User: The target is the HPr family phosphocarrier protein from a Planctomycetota bacterium.

Target sequence: MSEPDSDSGNCAEAEVEVVNSQGLHARPAHQVVVTSNRFPCSVFVMKDDLEVDAKSIMSLMMLAAEKGVMLKVRAEGAQATEAVDAVVELFKRGFDE

Starting minibinder: SNPDMTVKEFKDELEEHMRKGTLTPKDAKKLIKVFAKRTKNKKLKKKYKKMLKKLDEEPKSSEEIYEILIEAIMDAQEDEN

In silico complex, binder last:
Amino acid sequence: MSEPDSDSGNCAEAEVEVVNSQGLHARPAHQVVVTSNRFPCSVFVMKDDLEVDAKSIMSLMMLAAEKGVMLKVRAEGAQATEAVDAVVELFKRGFDE
Amino acid sequence: SNPDMTVKEFKDELEEHMRKGTLTPKDAKKLIKVFAKRTKNKKLKKKYKKMLKKLDEEPKSSEEIYEILIEAIMDAQEDEN
């Protein structure tokens, strides 16, 4: 009998809402990149079925996420939970805007 | 400051894409559309729409796409000041 899903590795995800009035524009997108780069794992943000690399400012801008949009933050690899928590906190603070 | 580092982050990514030959008109247009939607400056919005039209024409090269995007990003940075 196999152990729990061993091919998942370290995985985490959470949902967030864009709460700042200007949405995920260049400055917030850069904050997500800086935060994501603190962690060795892969970090992603998803809007609907479009998933982008959270370590790429261009990719984050392509989501065009406005206030009120629901996103998923997902991470795979070492420190995935910590990475998701850190990015979620950015969204919850509205990027301090 | 954070605005200068934000522009640098864009520039570094664009330079990598140009080096790799992975910079497409479709992705360039999507980014410029984001800038056009966000600006409240009517002259700048018109400039972005002109850039979008240029990208709908047969683009010449990855270098041409890069130069259009760099100008758009620099304009967006100035607009946020």

Advisor: Every structure and outcome here is predicted, and none comes from measurement.

User: The first candidate is F10I with L14A, in the binder's helix 1. F10 rests against target I57, M58 and M61, and L14 against M58. Would ordering it give me a better binder?

Advisor: No, a far worse one is predicted, with no reliable placement on the target. Both swaps shrink side chains, probably leaving this hydrophobic patch poorly covered. The starting design remains the template, the best design so far.

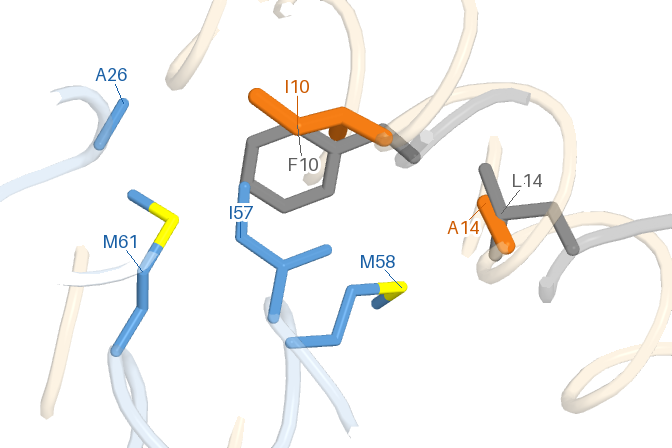
F10I and L14A near target I57, M58 and M61, with old side chains gray, new ones orange and target residues blue. Here and below, any dashes link polar atoms that lie close in one sampled model; the text follows the consensus of the predictions, so the two can differ.

User: Binder E13 hydrogen-bonds to target S56 and the I57 backbone and touches M58, while K37 in helix 2 grazes target E66. Where does E13Y with K37R land relative to the template?

Advisor: Far below it in the predictions, with no dependable binding mode. A bulky tyrosine may be unable to replace the carboxylate's hydrogen bonds, though K37R could contribute.

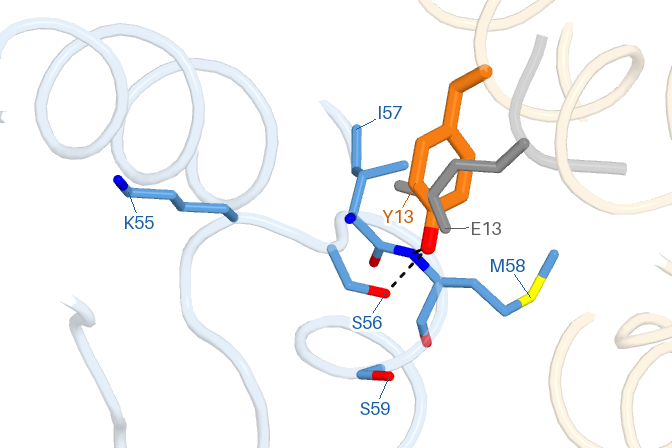
E13Y beside target S56, I57 and M58.

User: Binder M5 in helix 1 brushes target H30, and K30 in helix 2 lies against target M62. Is binding preserved with M5Y and K30L?

Advisor: No, predicted binding is greatly reduced, and the complex is uncertain. Leucine would seem a reasonable partner for methionine, so the contacts don't explain this.

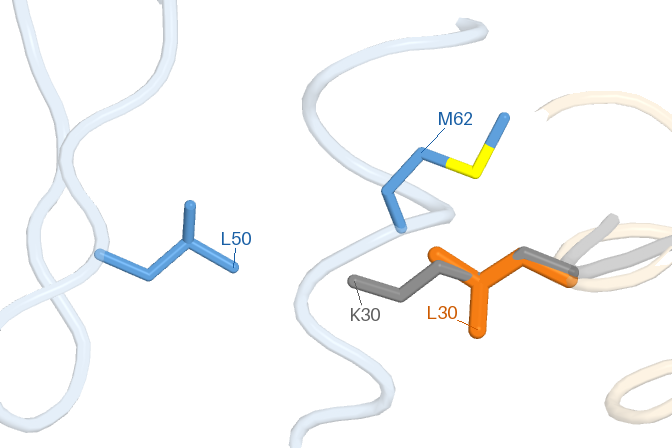
K30L overlaid on the template's pose, near target L50 and M62.

User: Hypothetically, would F10D with K37M make binding worse or better? Binder F10 covers target I57, M58 and M61, while K37 only skims target E66.

Advisor: Much worse, by prediction, and no clear pose emerges. Burying a charged aspartate among nonpolar side chains is the likely cost, although its effect isn't separated from K37M.

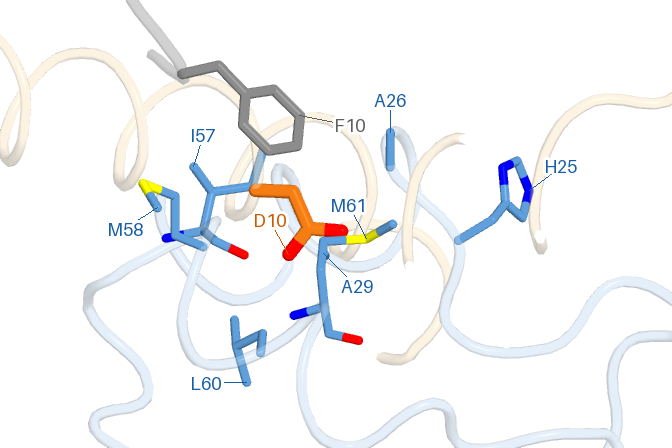
F10D overlaid on the template's pose, near target I57, M58 and M61.

User: Binder E9 in helix 1 meets target H30, V33 and I57, and D75 in helix 4 has no lasting contact. Would E9L with D75E give me a better binder?

Advisor: Yes, a better one is predicted, and it becomes the template. L9 keeps the same neighbours, E75 makes no stable contact, and binder E80 gains a hydrogen bond to the target's A26 backbone. Leucine plausibly suits the largely nonpolar site better than glutamate, but neither swap is tested alone.

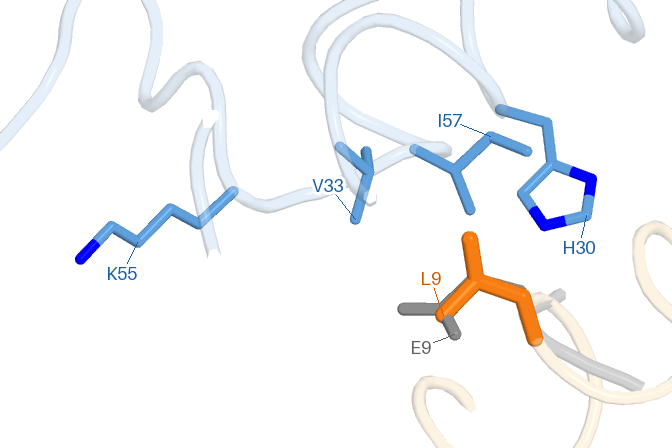
E9L among target H30, V33 and I57.

User: Binder E13 now bonds to target S56 and the I57 and M58 backbone, and L31 in helix 2 touches target M58 and M61. Where does E13L with L31Y land?

Advisor: Far below the template, as modelled, without a trustworthy pose. Leucine's side chain cannot form those hydrogen bonds, and tyrosine may crowd the methionines.

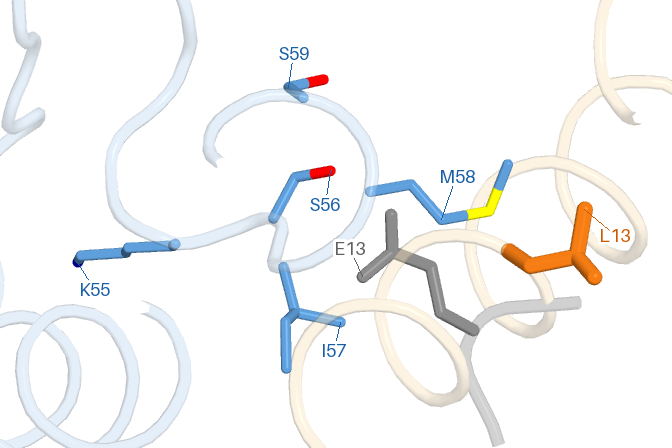
E13L overlaid on the template's pose, near target S56, I57 and M58.

User: Binder L9 contacts target H30, V33 and I57, while E80 in helix 4 hydrogen-bonds to target H25 and the A26 backbone. Does binding survive L9S with E80T?

Advisor: Not fully, as it is predicted to weaken. S9 keeps only target H30, and T80 merely brushes target Q22 and H25. Binder L31 picks up target M62 and binder R38 bonds to Q22, but that apparently cannot offset the lost hydrophobic contact and E80 bonds.

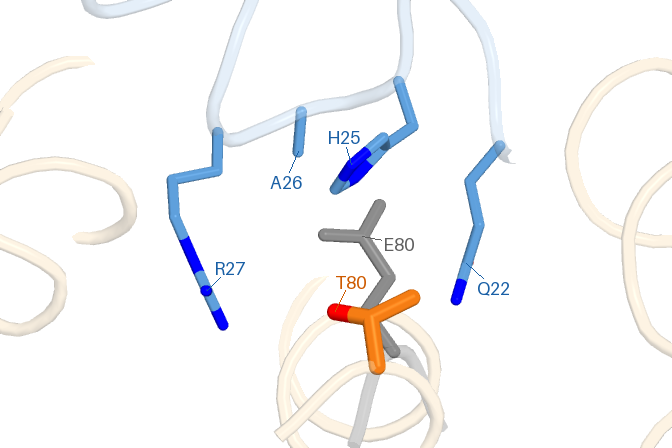
E80T beside target Q22, H25 and A26.

User: Binder M5 lightly touches target H30, and L14 leans on target M58. Would M5F with L14V make binding worse or better?

Advisor: Worse, according to the predictions. F5 still grazes H30 and V14 still meets M58, so the contacts offer no clear reason.

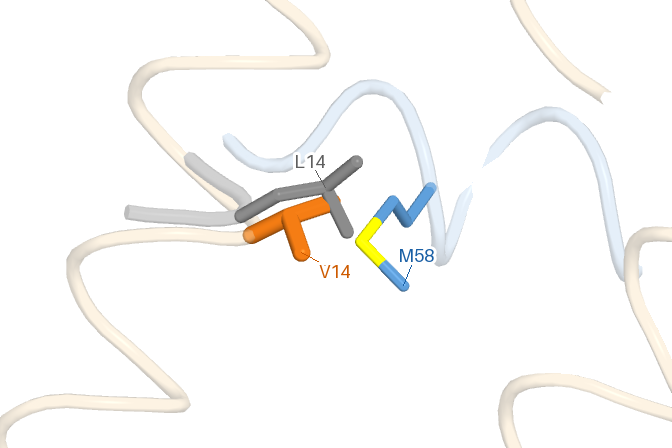
L14V next to target M58.

User: E13D with E80D shortens two binder glutamates, the first bonded to target S56, I57 and M58, the second to target H25 and A26. Would that give me a better binder?

Advisor: No, a worse one is expected. D13 keeps its hydrogen bonds but no longer nestles against M58, while D80 loses its bonds and hardly reaches H25. The shorter reach at binder position 80 seems the likelier cause.

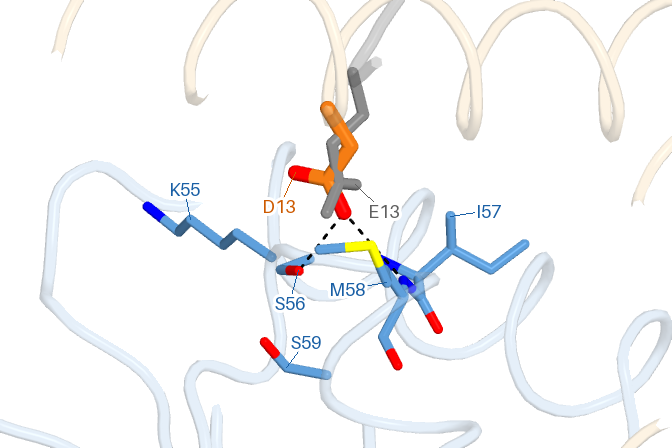
E13D beside target S56, I57 and M58.

User: Binder L9 sits among target H30, V33 and I57, and L31 against target M58 and M61. Where does L9Y with L31G fall relative to the template?

Advisor: Far below it, with no convincing predicted complex. Tyrosine may be too large for that site, while glycine removes a hydrophobic side chain and can destabilize a helix.

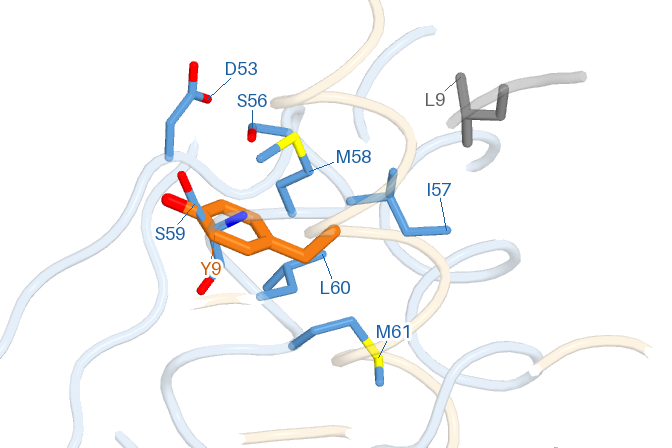
L9Y overlaid on the template's pose, with target S56, I57, M58 and M61.

User: Is binding preserved with F10L and E13H? Binder F10 spans target I57, M58 and M61, and E13 bonds to target S56 and the adjoining backbone.

Advisor: No, computed binding drops sharply, and the binder's placement is unresolved. Leucine offers less surface than phenylalanine, and histidine is probably a poor substitute for a carboxylate. Either could be responsible.

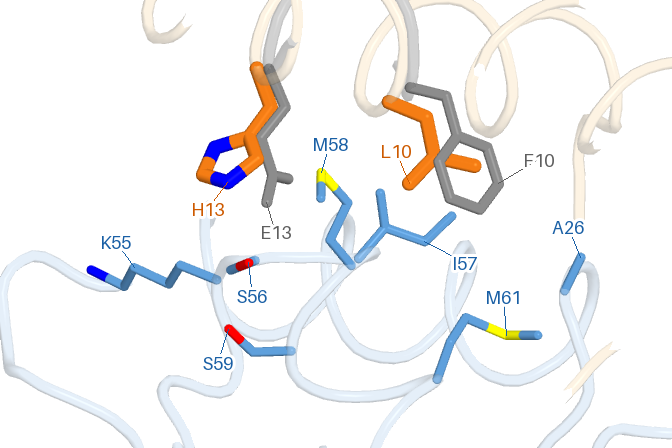
F10L and E13H overlaid on the template's pose, near target S56, I57, M58 and M61.

User: Binder H17 in helix 1 just reaches target M58, and I73 in helix 4 has no consistent contact. Would H17K with I73L make binding worse or better?

Advisor: Better, as predicted, so this candidate becomes the template. K17 lies against M58, and L73 against target M61. Binder L31 gains target M62, V34 gains target A64, and E80 adds a backbone hydrogen bond with target Q22, although binder E13 and L14 stop pressing against M58. Lysine's long hydrocarbon stem and leucine's different branching may fit the methionines more closely, but their contributions can't be separated.

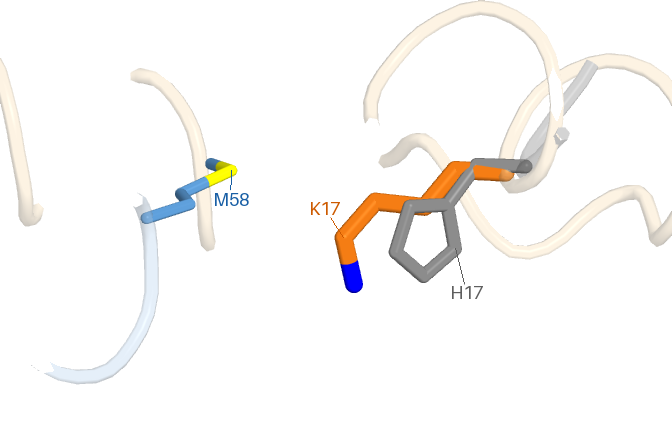
H17K next to target M58.

User: Binder N2, in a loop, skims target H30, and P3 in helix 1 has no regular partner. Would ordering N2E with P3M get me a better binder?

Advisor: No, a much worse one is predicted. E2 brushes target R27, H30 and Q31, and M3 rests on R27. Binder K37 forms a salt bridge with target E66, and binder E13 and L14 regain target M58. However, binder L31 and L73 lose target M61, and V34 loses target A64. The binder seems to shift, trading central hydrophobic contacts for peripheral ones.

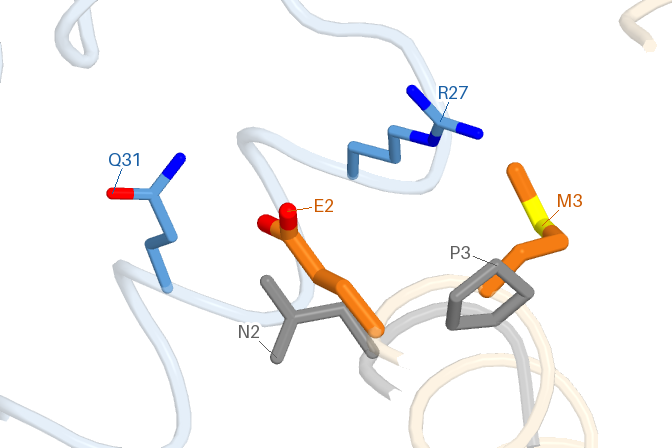
N2E and P3M near target R27 and Q31.

User: Binder E13 still bonds to target S56 and the I57 and M58 backbone, and D27 in helix 2 grazes target M58 and M62. Where does E13D with D27N land?

Advisor: Above the template in the predictions, so both swaps carry forward. D13 keeps those bonds and settles against I57, while N27's contacts stay faint. Binder K17 gains a hydrogen bond to S56 and loop residue L23 meets M58, though binder E80 loses its backbone bond with target Q22. The shorter acid may draw the surfaces together, and a neutral asparagine may sit more easily near methionines. E13D fares worse alongside E80D on the earlier template, so its own effect remains uncertain.

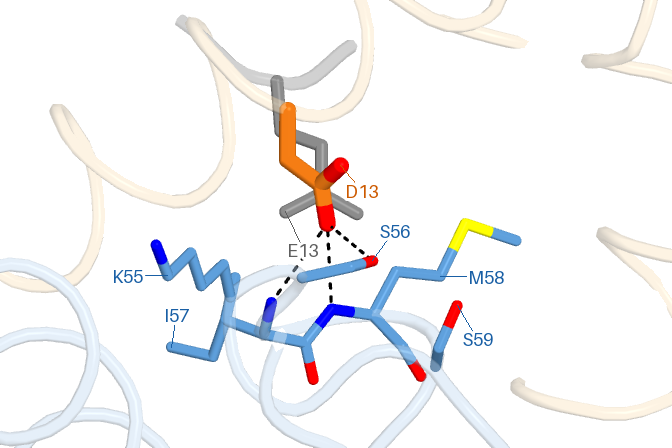
E13D with target S56, I57 and M58.

User: Binder N2 brushes target H30, and L9 now touches target H30 and V33. Is binding preserved with N2E and L9V?

Advisor: Yes, predicted binding is essentially preserved, and the template stays. E2 forms a salt bridge with target R27, while V9 keeps H30 and exchanges V33 for target I57. The swaps could be neutral or cancel out. This also hints that P3M drives the drop when paired with N2E.

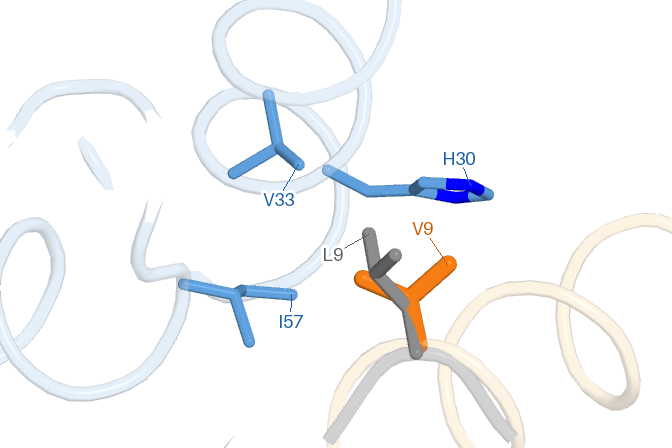
L9V among target H30, V33 and I57.

User: Binder F10 covers target I57, M58 and M61, and F35 in helix 2 also meets M61. Would F10Y with F35Y make binding worse or better?

Advisor: Far worse, as modelled, with no credible bound arrangement. Each swap adds only a hydroxyl, which may lack room or a hydrogen-bond partner in these nonpolar surroundings.

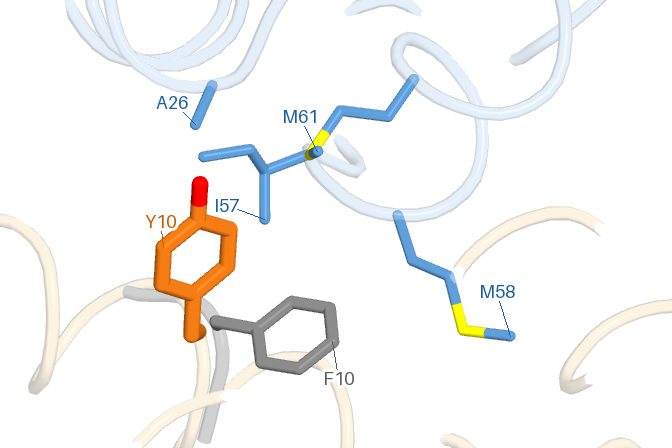
F10Y near target I57, M58 and M61.

User: Which design is best overall?

Advisor: The one carrying E9L, E13D, H17K, D27N, I73L and D75E. It is predicted to bind far better than the start, with a confidently modelled interface.

Final sequence: SNPDMTVKLFKDDLEEKMRKGTLTPKNAKKLIKVFAKRTKNKKLKKKYKKMLKKLDEEPKSSEEIYEILIEALMEAQEDEN

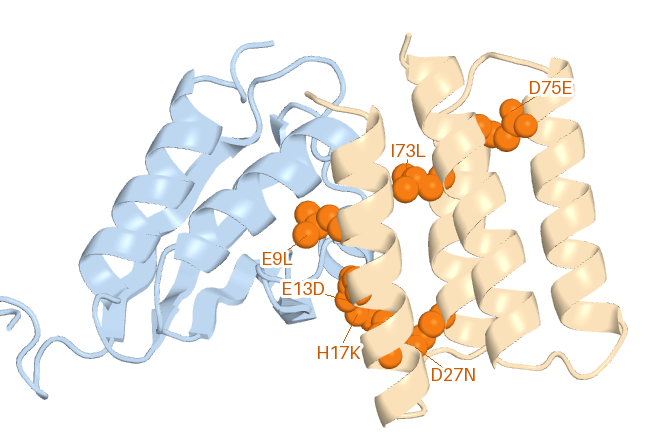
The final complex, with the target pale blue, the binder pale orange and side chains that differ from the start as orange spheres.

User: What does this target want from a binder?

Advisor: The predictions favor close hydrophobic cover of target I57, M58, M61 and M62. Binder F10 appears central, supported by L23, L31, F35, L69, L73 and probably the stems of K17 and K30, with V34 reaching target A64. Binder position 9 favors an aliphatic side chain, leucine or perhaps valine, beside target H30.

Around that patch, they favor well-placed hydrogen bonds. These come from an acid at binder position 13 for target S56 and the adjoining backbone, glutamate at 80 for target H25, T6 for target H30, and R38 for target Q22.

Because the swaps come in pairs, lessons about single positions are inferences. Still, the predictions argue against replacing binder F10, removing the acid at 13, shortening E80, putting serine or tyrosine at 9, or putting glycine or tyrosine at 31. They also disfavor gaining edge contacts at the expense of covering target M61.